Reshaping a minibinder against a homing endonuclease domain protein

The target is a DOD-type homing endonuclease domain-containing protein from Actinomycetes, and the sequence here may be just one domain of it. Its site is an arginine-rich surface formed mainly by strands and neighboring loops.

Target sequence: MYDEQTREIALAAMAAGESLNAISKRLGVSRAALREWRDGKVRRTPPANCPRCGSGTLDTSSYAHLLGLYLGDGCLSRHRREVYALRIACDDVYPRLINEAAAAMSAVHPSRPVHRVRAVGYTSVVSYWKHWPCLFPQHGPGPKHGRTIALADWQREIVAEHPQLFLRGLFDSDGCRVTNWTTRTVAGQTKRYEYPRYMFSNESTDIMHLCQWALDLLEIPWRMPRRNALSVARRVAVAKLDQFVGPKS

The binder has 71 residues and meets the site chiefly through its second helix and fourth strand.

Starting sequence: MIRLEIILIGEDPLPEEVKDRAELLSSTTFDDGTQIVTVLIDVEDEEEYEELIEDFYESSLITRITITDLN

Co-folded model of the target and the binder:
Amino acid sequence: MYDEQTREIALAAMAAGESLNAISKRLGVSRAALREWRDGKVRRTPPANCPRCGSGTLDTSSYAHLLGLYLGDGCLSRHRREVYALRIACDDVYPRLINEAAAAMSAVHPSRPVHRVRAVGYTSVVSYWKHWPCLFPQHGPGPKHGRTIALADWQREIVAEHPQLFLRGLFDSDGCRVTNWTTRTVAGQTKRYEYPRYMFSNESTDIMHLCQWALDLLEIPWRMPRRNALSVARRVAVAKLDQFVGPKS
Amino acid sequence: MIRLEIILIGEDPLPEEVKDRAELLSSTTFDDGTQIVTVLIDVEDEEEYEELIEDFYESSLITRITITDLN
Repeated sequence: MYDEQTREIALAAMAAGESLNAISKRLGVSRAALREWRDGKVRRTPPANCPRCGSGTLDTSSYAHLLGLYLGDGCLSRHRREVYALRIACDDVYPRLINEAAAAMSAVHPSRPVHRVRAVGYTSVVSYWKHWPCLFPQHGPGPKHGRTIALADWQREIVAEHPQLFLRGLFDSDGCRVTNWTTRTVAGQTKRYEYPRYMFSNESTDIMHLCQWALDLLEIPWRMPRRNALSVARRVAVAKLDQFVGPKS
Repeated sequence: MIRLEIILIGEDPLPEEVKDRAELLSSTTFDDGTQIVTVLIDVEDEEEYEELIEDFYESSLITRITITDLN
């Protein structure tokens, strides 16, 4: 695979009228690759496989979203020849969530198909790749609340750049937007008022701390009415979450 | 000053930070863990009222609030 600097130099040389043969000899780029670039084939040959252990690139905004989904409802399972299945379990009543989980997997690893495997009451969104463990070093046996879950420094940097998408992943997995209502009677007249709020429930203390951290990055106030439940109920705070989370659909 | 009779319905519905300003009138716990708690609370104005309702929803697992102005 050729790096972006080499591609830019080759494109500039073609624009200046240099022949494909001359560019090929000068830069060490195959004529086939030069034709693909000249003909507007925007998709490069697939990058060297892994963004972590190879020279691949990572769509960091889509990865932040996928990481949130993974920490909530995701798992890795090992298959033959060291291939891992990344699975996100999605309730069938949320077709947008199913589509977004598939889109996030496809954006992170575009060279492999994403499968939708139907079961009773849910759809498992699945992608197979030997390097999924490189992108999810948190993977392991047993439930996530029974293990220590920490982000590597490179993961923290990506979440810090895209906390909105990380939170979208977490809330779409383990959260909900609930509209509560309140009645008030004044001098015999009763009126009803709606109070929306977000709840996030997770048995892992570590994942809850990551949710809190991401909310703090966005200056969104939260409270813990229970050890395993986070609440966002200030109208300004709910309005901030509505910009990038909203109700599940 | 607005004097409010407030009925709170939910799981553990009266937040700790509100207990000192609330006069407890009654509390009933049902078999499923749901509680109905009735308190008296005074607020100075409508701004404090709105903050109080937001505090209830933020700090507890309330499913319903019913309020009667006693003034």

All structures and binding effects here come from computation, not measurement. Each candidate is made from the best design so far and compared with it.

The first candidate combines Asp55Glu and Tyr57Glu in the binder's second helix. Asp55 forms a salt bridge with target Arg234, while Tyr57 lies against target Asn180, Tyr195 and Arg197 and hydrogen-bonds to Thr182 and the Trp181 backbone. The mutations are predicted to compromise affinity severely. No reliable bound arrangement emerges. Glutamate probably cannot replace the ring's broad surface, though either change could be responsible.

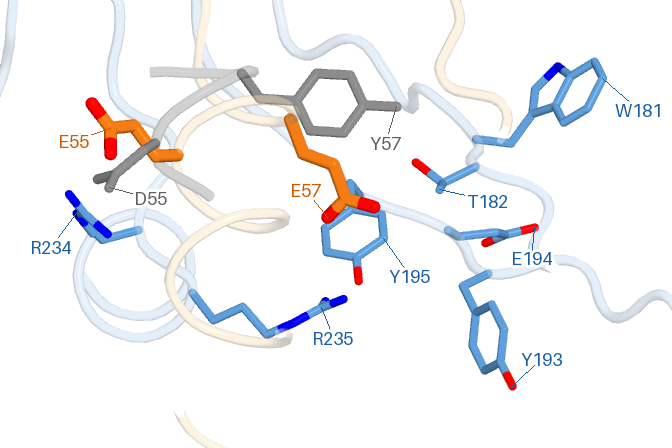
Tyr57Glu and Asp55Glu are overlaid on the earlier pose, with old side chains gray, new ones orange and target residues, including Tyr195 and Arg234, blue. Dashes in these pictures mark polar contacts in a single prediction; a bond that most other predictions lack is treated as absent in the text.

Next comes Glu51Pro, at a helix residue that only grazes target Arg234. With this mutation built in, the target is expected to find the binder a far looser partner. The complex becomes uncertain. Proline lacks the amide hydrogen that helices rely on, so it plausibly distorts this one.

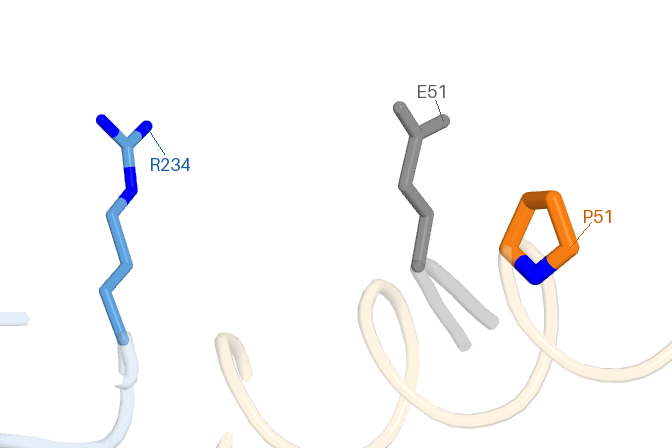
Glu51Pro is shown beside target Arg234.

Tyr49Val and Asp69Leu alter the binder around target Arg184, which rests against Tyr49 and forms a salt bridge with Asp69. The variant is modelled as a compromised binder. Val49 hardly reaches the arginine, and Leu69 loses the bridge while keeping its contacts with target Thr185 and Val186. New contacts, including a bridge from binder Glu50 to Arg184, apparently do not compensate.

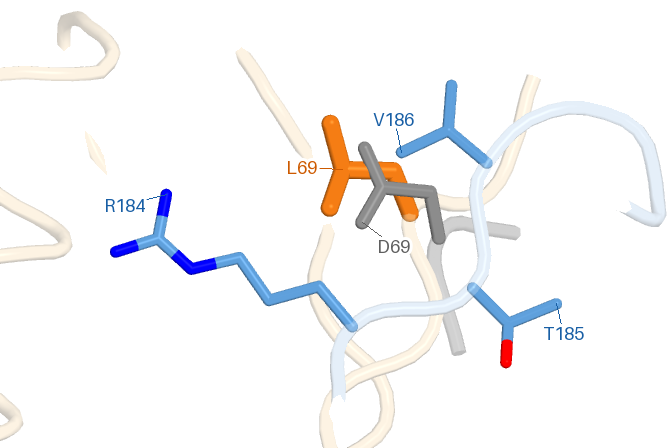
Asp69Leu is shown with target Arg184, Thr185 and Val186.

Tyr57Ile replaces the ring lying against target Tyr195, and Thr68Val changes a strand residue that brushes target Thr185. Their predicted effect on binding is strongly unfavorable. The binder cannot be placed with confidence. A short, branched isoleucine may fill the ring's space poorly, but its effect is not isolated.

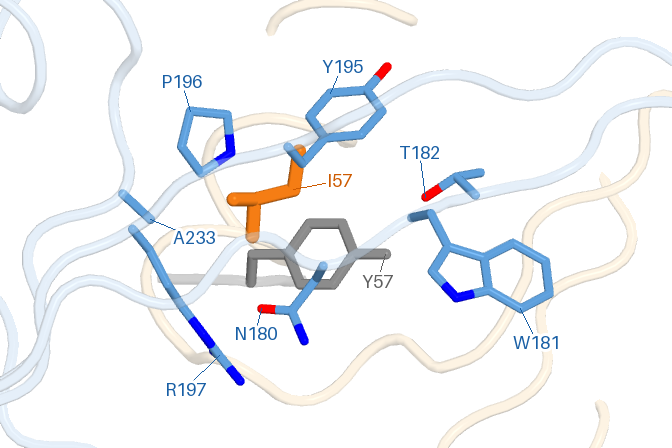
Tyr57Ile is overlaid on the earlier pose near target Asn180, Thr182, Tyr195 and Arg197.

Glu46Ser comes with Ile67Trp. Binder Glu46 forms a salt bridge with target Arg184, and Ile67 leans on the same arginine while its backbone pairs with target Thr183 and Thr185. With these mutations, the modelled association seems to deteriorate sharply, leaving no dependable pose. Tryptophan may crowd the paired strands, and serine gives up a complementary charge.

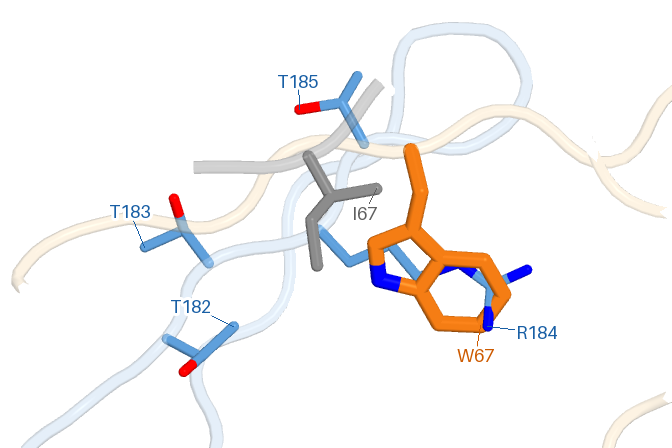
Ile67Trp is overlaid on the earlier pose beside target Thr182 through Thr185.

Arg64Phe changes a fourth-strand residue that lies against target Trp181. When introduced into this binder, it is predicted to impair binding greatly. No trustworthy complex is available to explain why. Arginine can stack its positive charge on a tryptophan ring while staying hydrated, which phenylalanine may be unable to imitate.

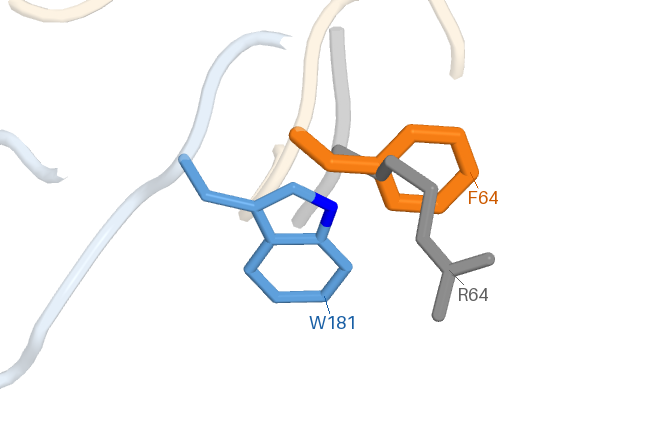
Arg64Phe is shown with target Trp181.

Thr68Asn alters a binder residue in glancing contact with target Thr185. The mutation is computed to spare affinity, and the starting design remains the best so far. Asn68 touches Thr185 just as lightly, suggesting that neither polar side chain contributes much.

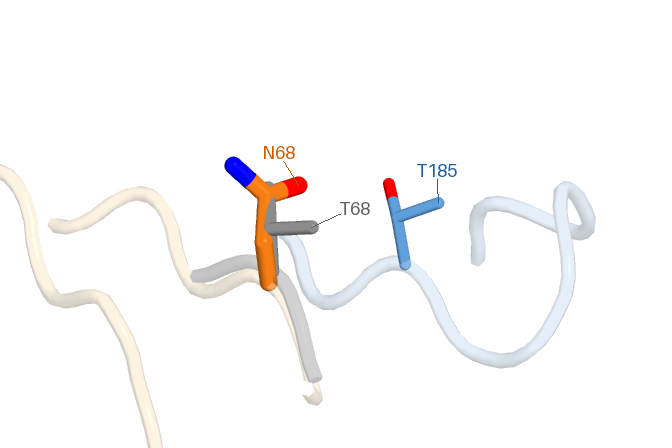
Thr68Asn is shown with target Thr185.

Ile2Asp and Ile62Asp each add a negative charge. Binder Ile2 skims target Arg184, and the backbone of Ile62, in a loop, hydrogen-bonds to target Arg197. The target is expected to find this candidate a looser partner. Asp2 gains a salt bridge with Arg184, but Asp62 loses the backbone bond, which passes to binder Leu61. Binder Asp12 also replaces Glu11 in bridging to target Arg226. Removing these hydrophobic side chains may unsettle the binder more than an added charge pair can repay.

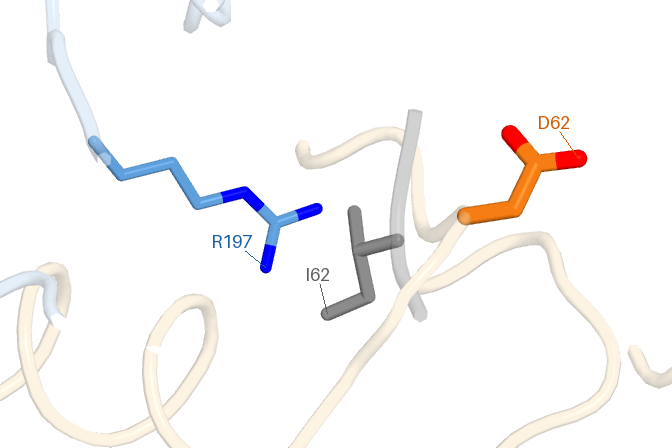
Ile62Asp is shown with target Arg197.

Ile67Val trims a carbon from the strand residue resting on target Arg184. The variant behaves as an improved binder in the prediction and becomes the best design so far. Val67 keeps both that contact and the backbone pairing, while binder Glu54 loses a salt bridge with target Arg235. The contacts do not explain the gain, although valine may simply fit more comfortably.

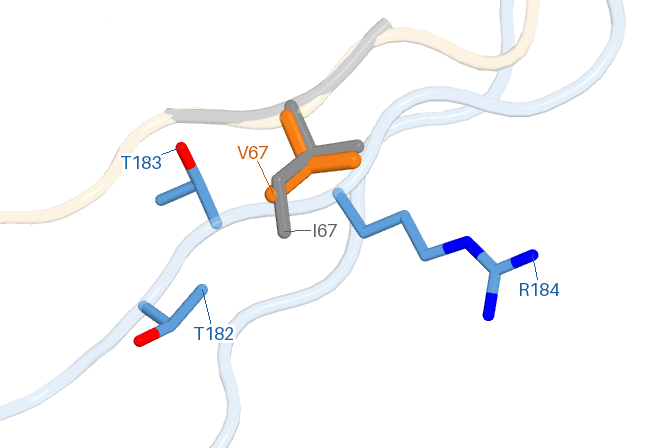
Ile67Val is shown with target Thr182, Thr183 and Arg184.

With Val67 carried forward, the next candidate adds Ile2Gln and Tyr57Phe. Binder Ile2 scarcely meets target Arg184, whereas Tyr57 hydrogen-bonds to target Thr182 and the Trp181 backbone. The computed effect on binding is highly unfavorable. Gln2 gains a hydrogen bond to Arg184, and Phe57 retains much of the ring packing but loses the bonds to Thr182 and Trp181. The missing hydroxyl is a likely cause, though Gln2 may share the blame.

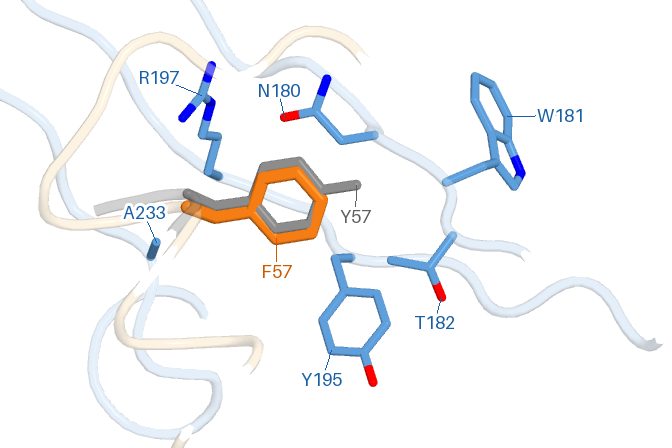
Tyr57Phe is shown with target Asn180, Trp181, Thr182 and Tyr195.

Val67Ala further shortens the side chain beside target Arg184. With it, the predicted association seems to deteriorate greatly. Ala67 still touches the arginine and pairs with the target strand, but binder Glu46 loses its bridge to Arg184 and Glu50 its hydrogen bond to target Tyr195, while other contacts form. Alanine favors strands less than valine does and may be too small to support the surrounding arrangement.

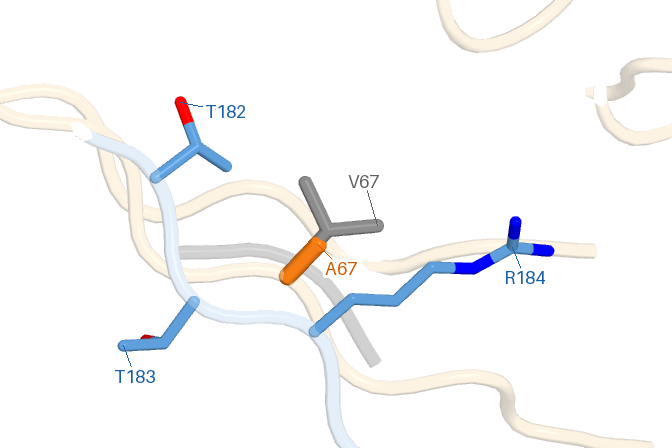
Val67Ala is shown with target Thr182, Thr183 and Arg184.

Glu54Gln and Glu58Asp return to the helix. Both glutamates lie against target Arg234, and Glu58 also forms a salt bridge with it. When introduced into this binder, the pair has essentially no modelled effect on binding and is not kept. Asp58 trades the bridge for a hydrogen bond to the backbone of target Ala233, while Gln54 adds packing with target Tyr195 and Arg235. Gains and losses may cancel, or the bridge may be worth little.

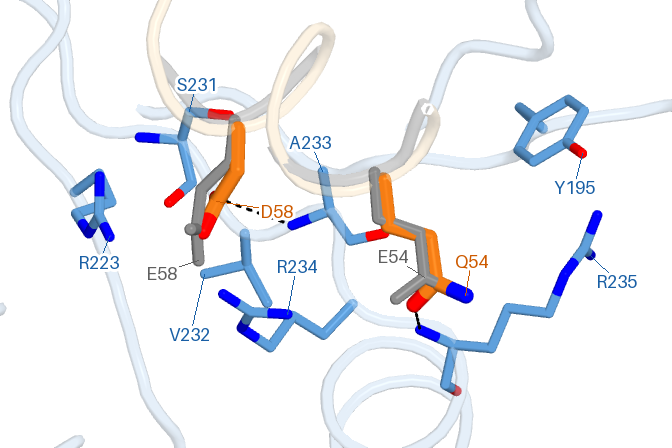
Glu58Asp and Glu54Gln are shown with target Tyr195, Arg223 and Ala233 through Arg235.

The next candidate combines Ile62Val with Val67Ala. The backbone of binder Ile62 hydrogen-bonds to target Arg197, while Val67 rests on target Arg184 and pairs with Thr183 and Thr185. The mutations are predicted to compromise affinity severely. Both positions keep these contacts, but binder Glu11 loses its bridge to target Arg226, Glu50 loses its bond to target Tyr195, and Glu54 shifts its packing from target Arg234 to Tyr195. Since Val67Ala alone also fares badly, the alanine is probably enough to explain the result.

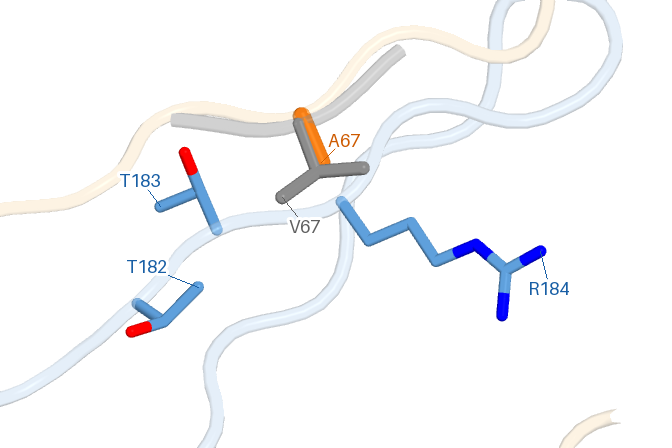
Val67Ala is shown beside target Thr182, Thr183 and Arg184.

Glu58Met is paired with Thr66Glu. Binder Glu58 sits against target Arg223, Ala233 and Arg234, and Thr66 just reaches target Thr183. With these mutations, the target is expected to find the binder a tighter partner, and both join Val67 in the best design so far. Met58 gives up the salt bridge with Arg234 but extends its packing to target Pro221 and Trp222, while Glu66 remains peripheral. A flexible, nonpolar side chain plausibly suits this patch, although Glu66 could also help by complementing the site's positive charge.

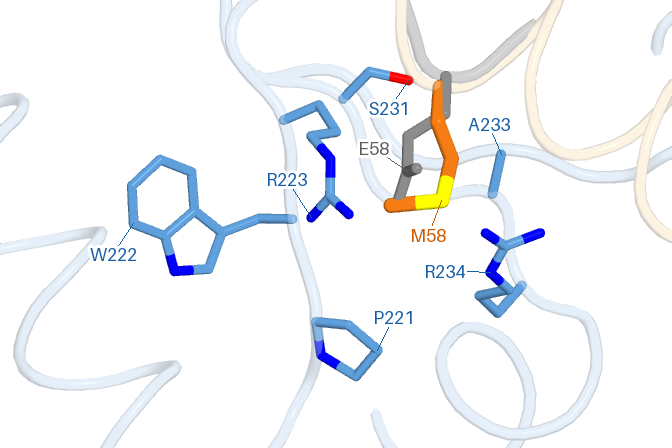
Glu58Met is shown with target Pro221, Trp222, Arg223, Ala233 and Arg234.

Asp12Glu and Leu61Ala change binder loops. Asp12 has no lasting contact with the target, while Leu61 nestles against target Pro225 and Arg226. The variant is modelled as a compromised binder and is set aside. Glu12 still finds no steady partner, and Ala61 only brushes Arg226, so lost leucine packing is the likelier explanation.

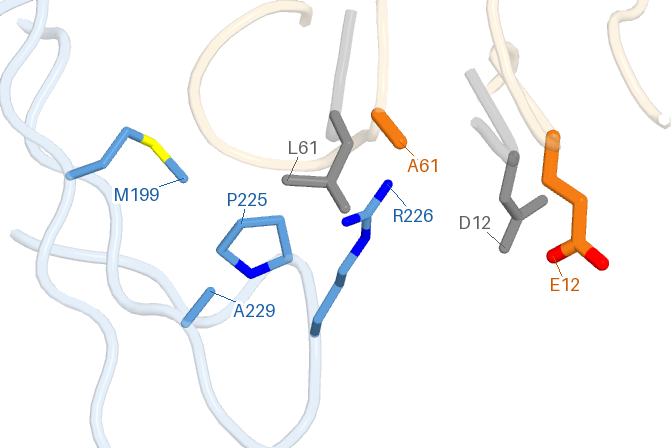
Leu61Ala and Asp12Glu are shown with target Met199, Pro225, Arg226 and Ala229.

Glu54Ala comes with Met58Gln. In the best design so far, Glu54 forms salt bridges with target Arg234 and Arg235, and Met58 covers the patch around target Trp222. The predicted effect on binding is strongly unfavorable. Ala54 loses the bridges, and Gln58 loses its packing with target Pro221 and Arg234 despite gaining hydrogen bonds to the target backbone. Binder Glu11, Glu50 and Ile62 also lose polar contacts, suggesting a wider shift that cannot be assigned to either mutation alone.

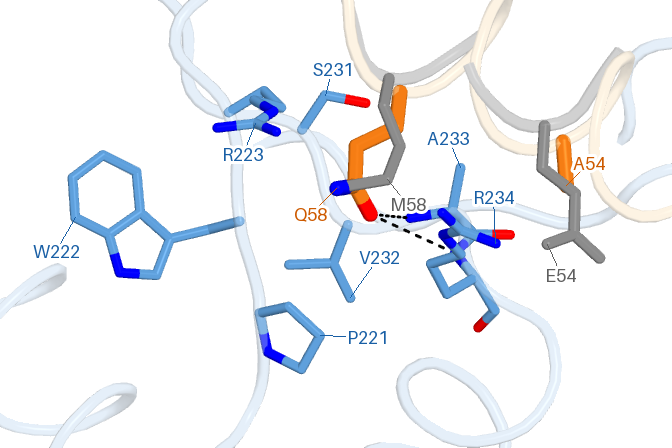
Met58Gln and Glu54Ala are shown with target Pro221, Trp222, Arg223, Ala233 and Arg234.

The best design overall carries Glu58Met, Thr66Glu and Ile67Val. It is predicted to bind far better than the starting design, and its interface is modelled with confidence.

Final sequence: MIRLEIILIGEDPLPEEVKDRAELLSSTTFDDGTQIVTVLIDVEDEEEYEELIEDFYMSSLITRIEVTDLN

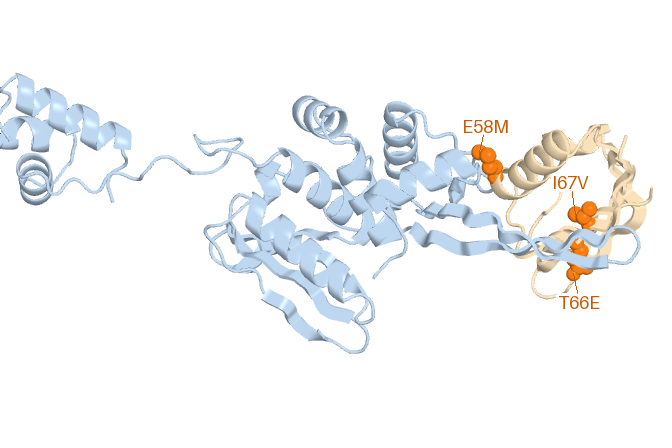
The final complex shows the target in pale blue and the binder in pale orange, with changed side chains as orange spheres.

The predictions favor a binder whose strand, at positions 65, 67 and 69, pairs with the backbone of target Thr183 and Thr185. Valine does best among the residues tried at 67, and Glu46, Tyr49 and Asp69 surround target Arg184 with acidic and aromatic groups. On the helix, the predictions favor tyrosine at 57, with both ring and hydroxyl, and a long polar residue at 54. Methionine at 58, tested together with Glu66, reaches the patch at target Pro221 and Trp222. Binder Leu61, Ile62 and Arg64 appear worth keeping. The predictions argue against proline within the helix, phenylalanine at 64, alanine and probably tryptophan at 67, and trading hydrophobic residues for acids merely because the target is rich in arginine.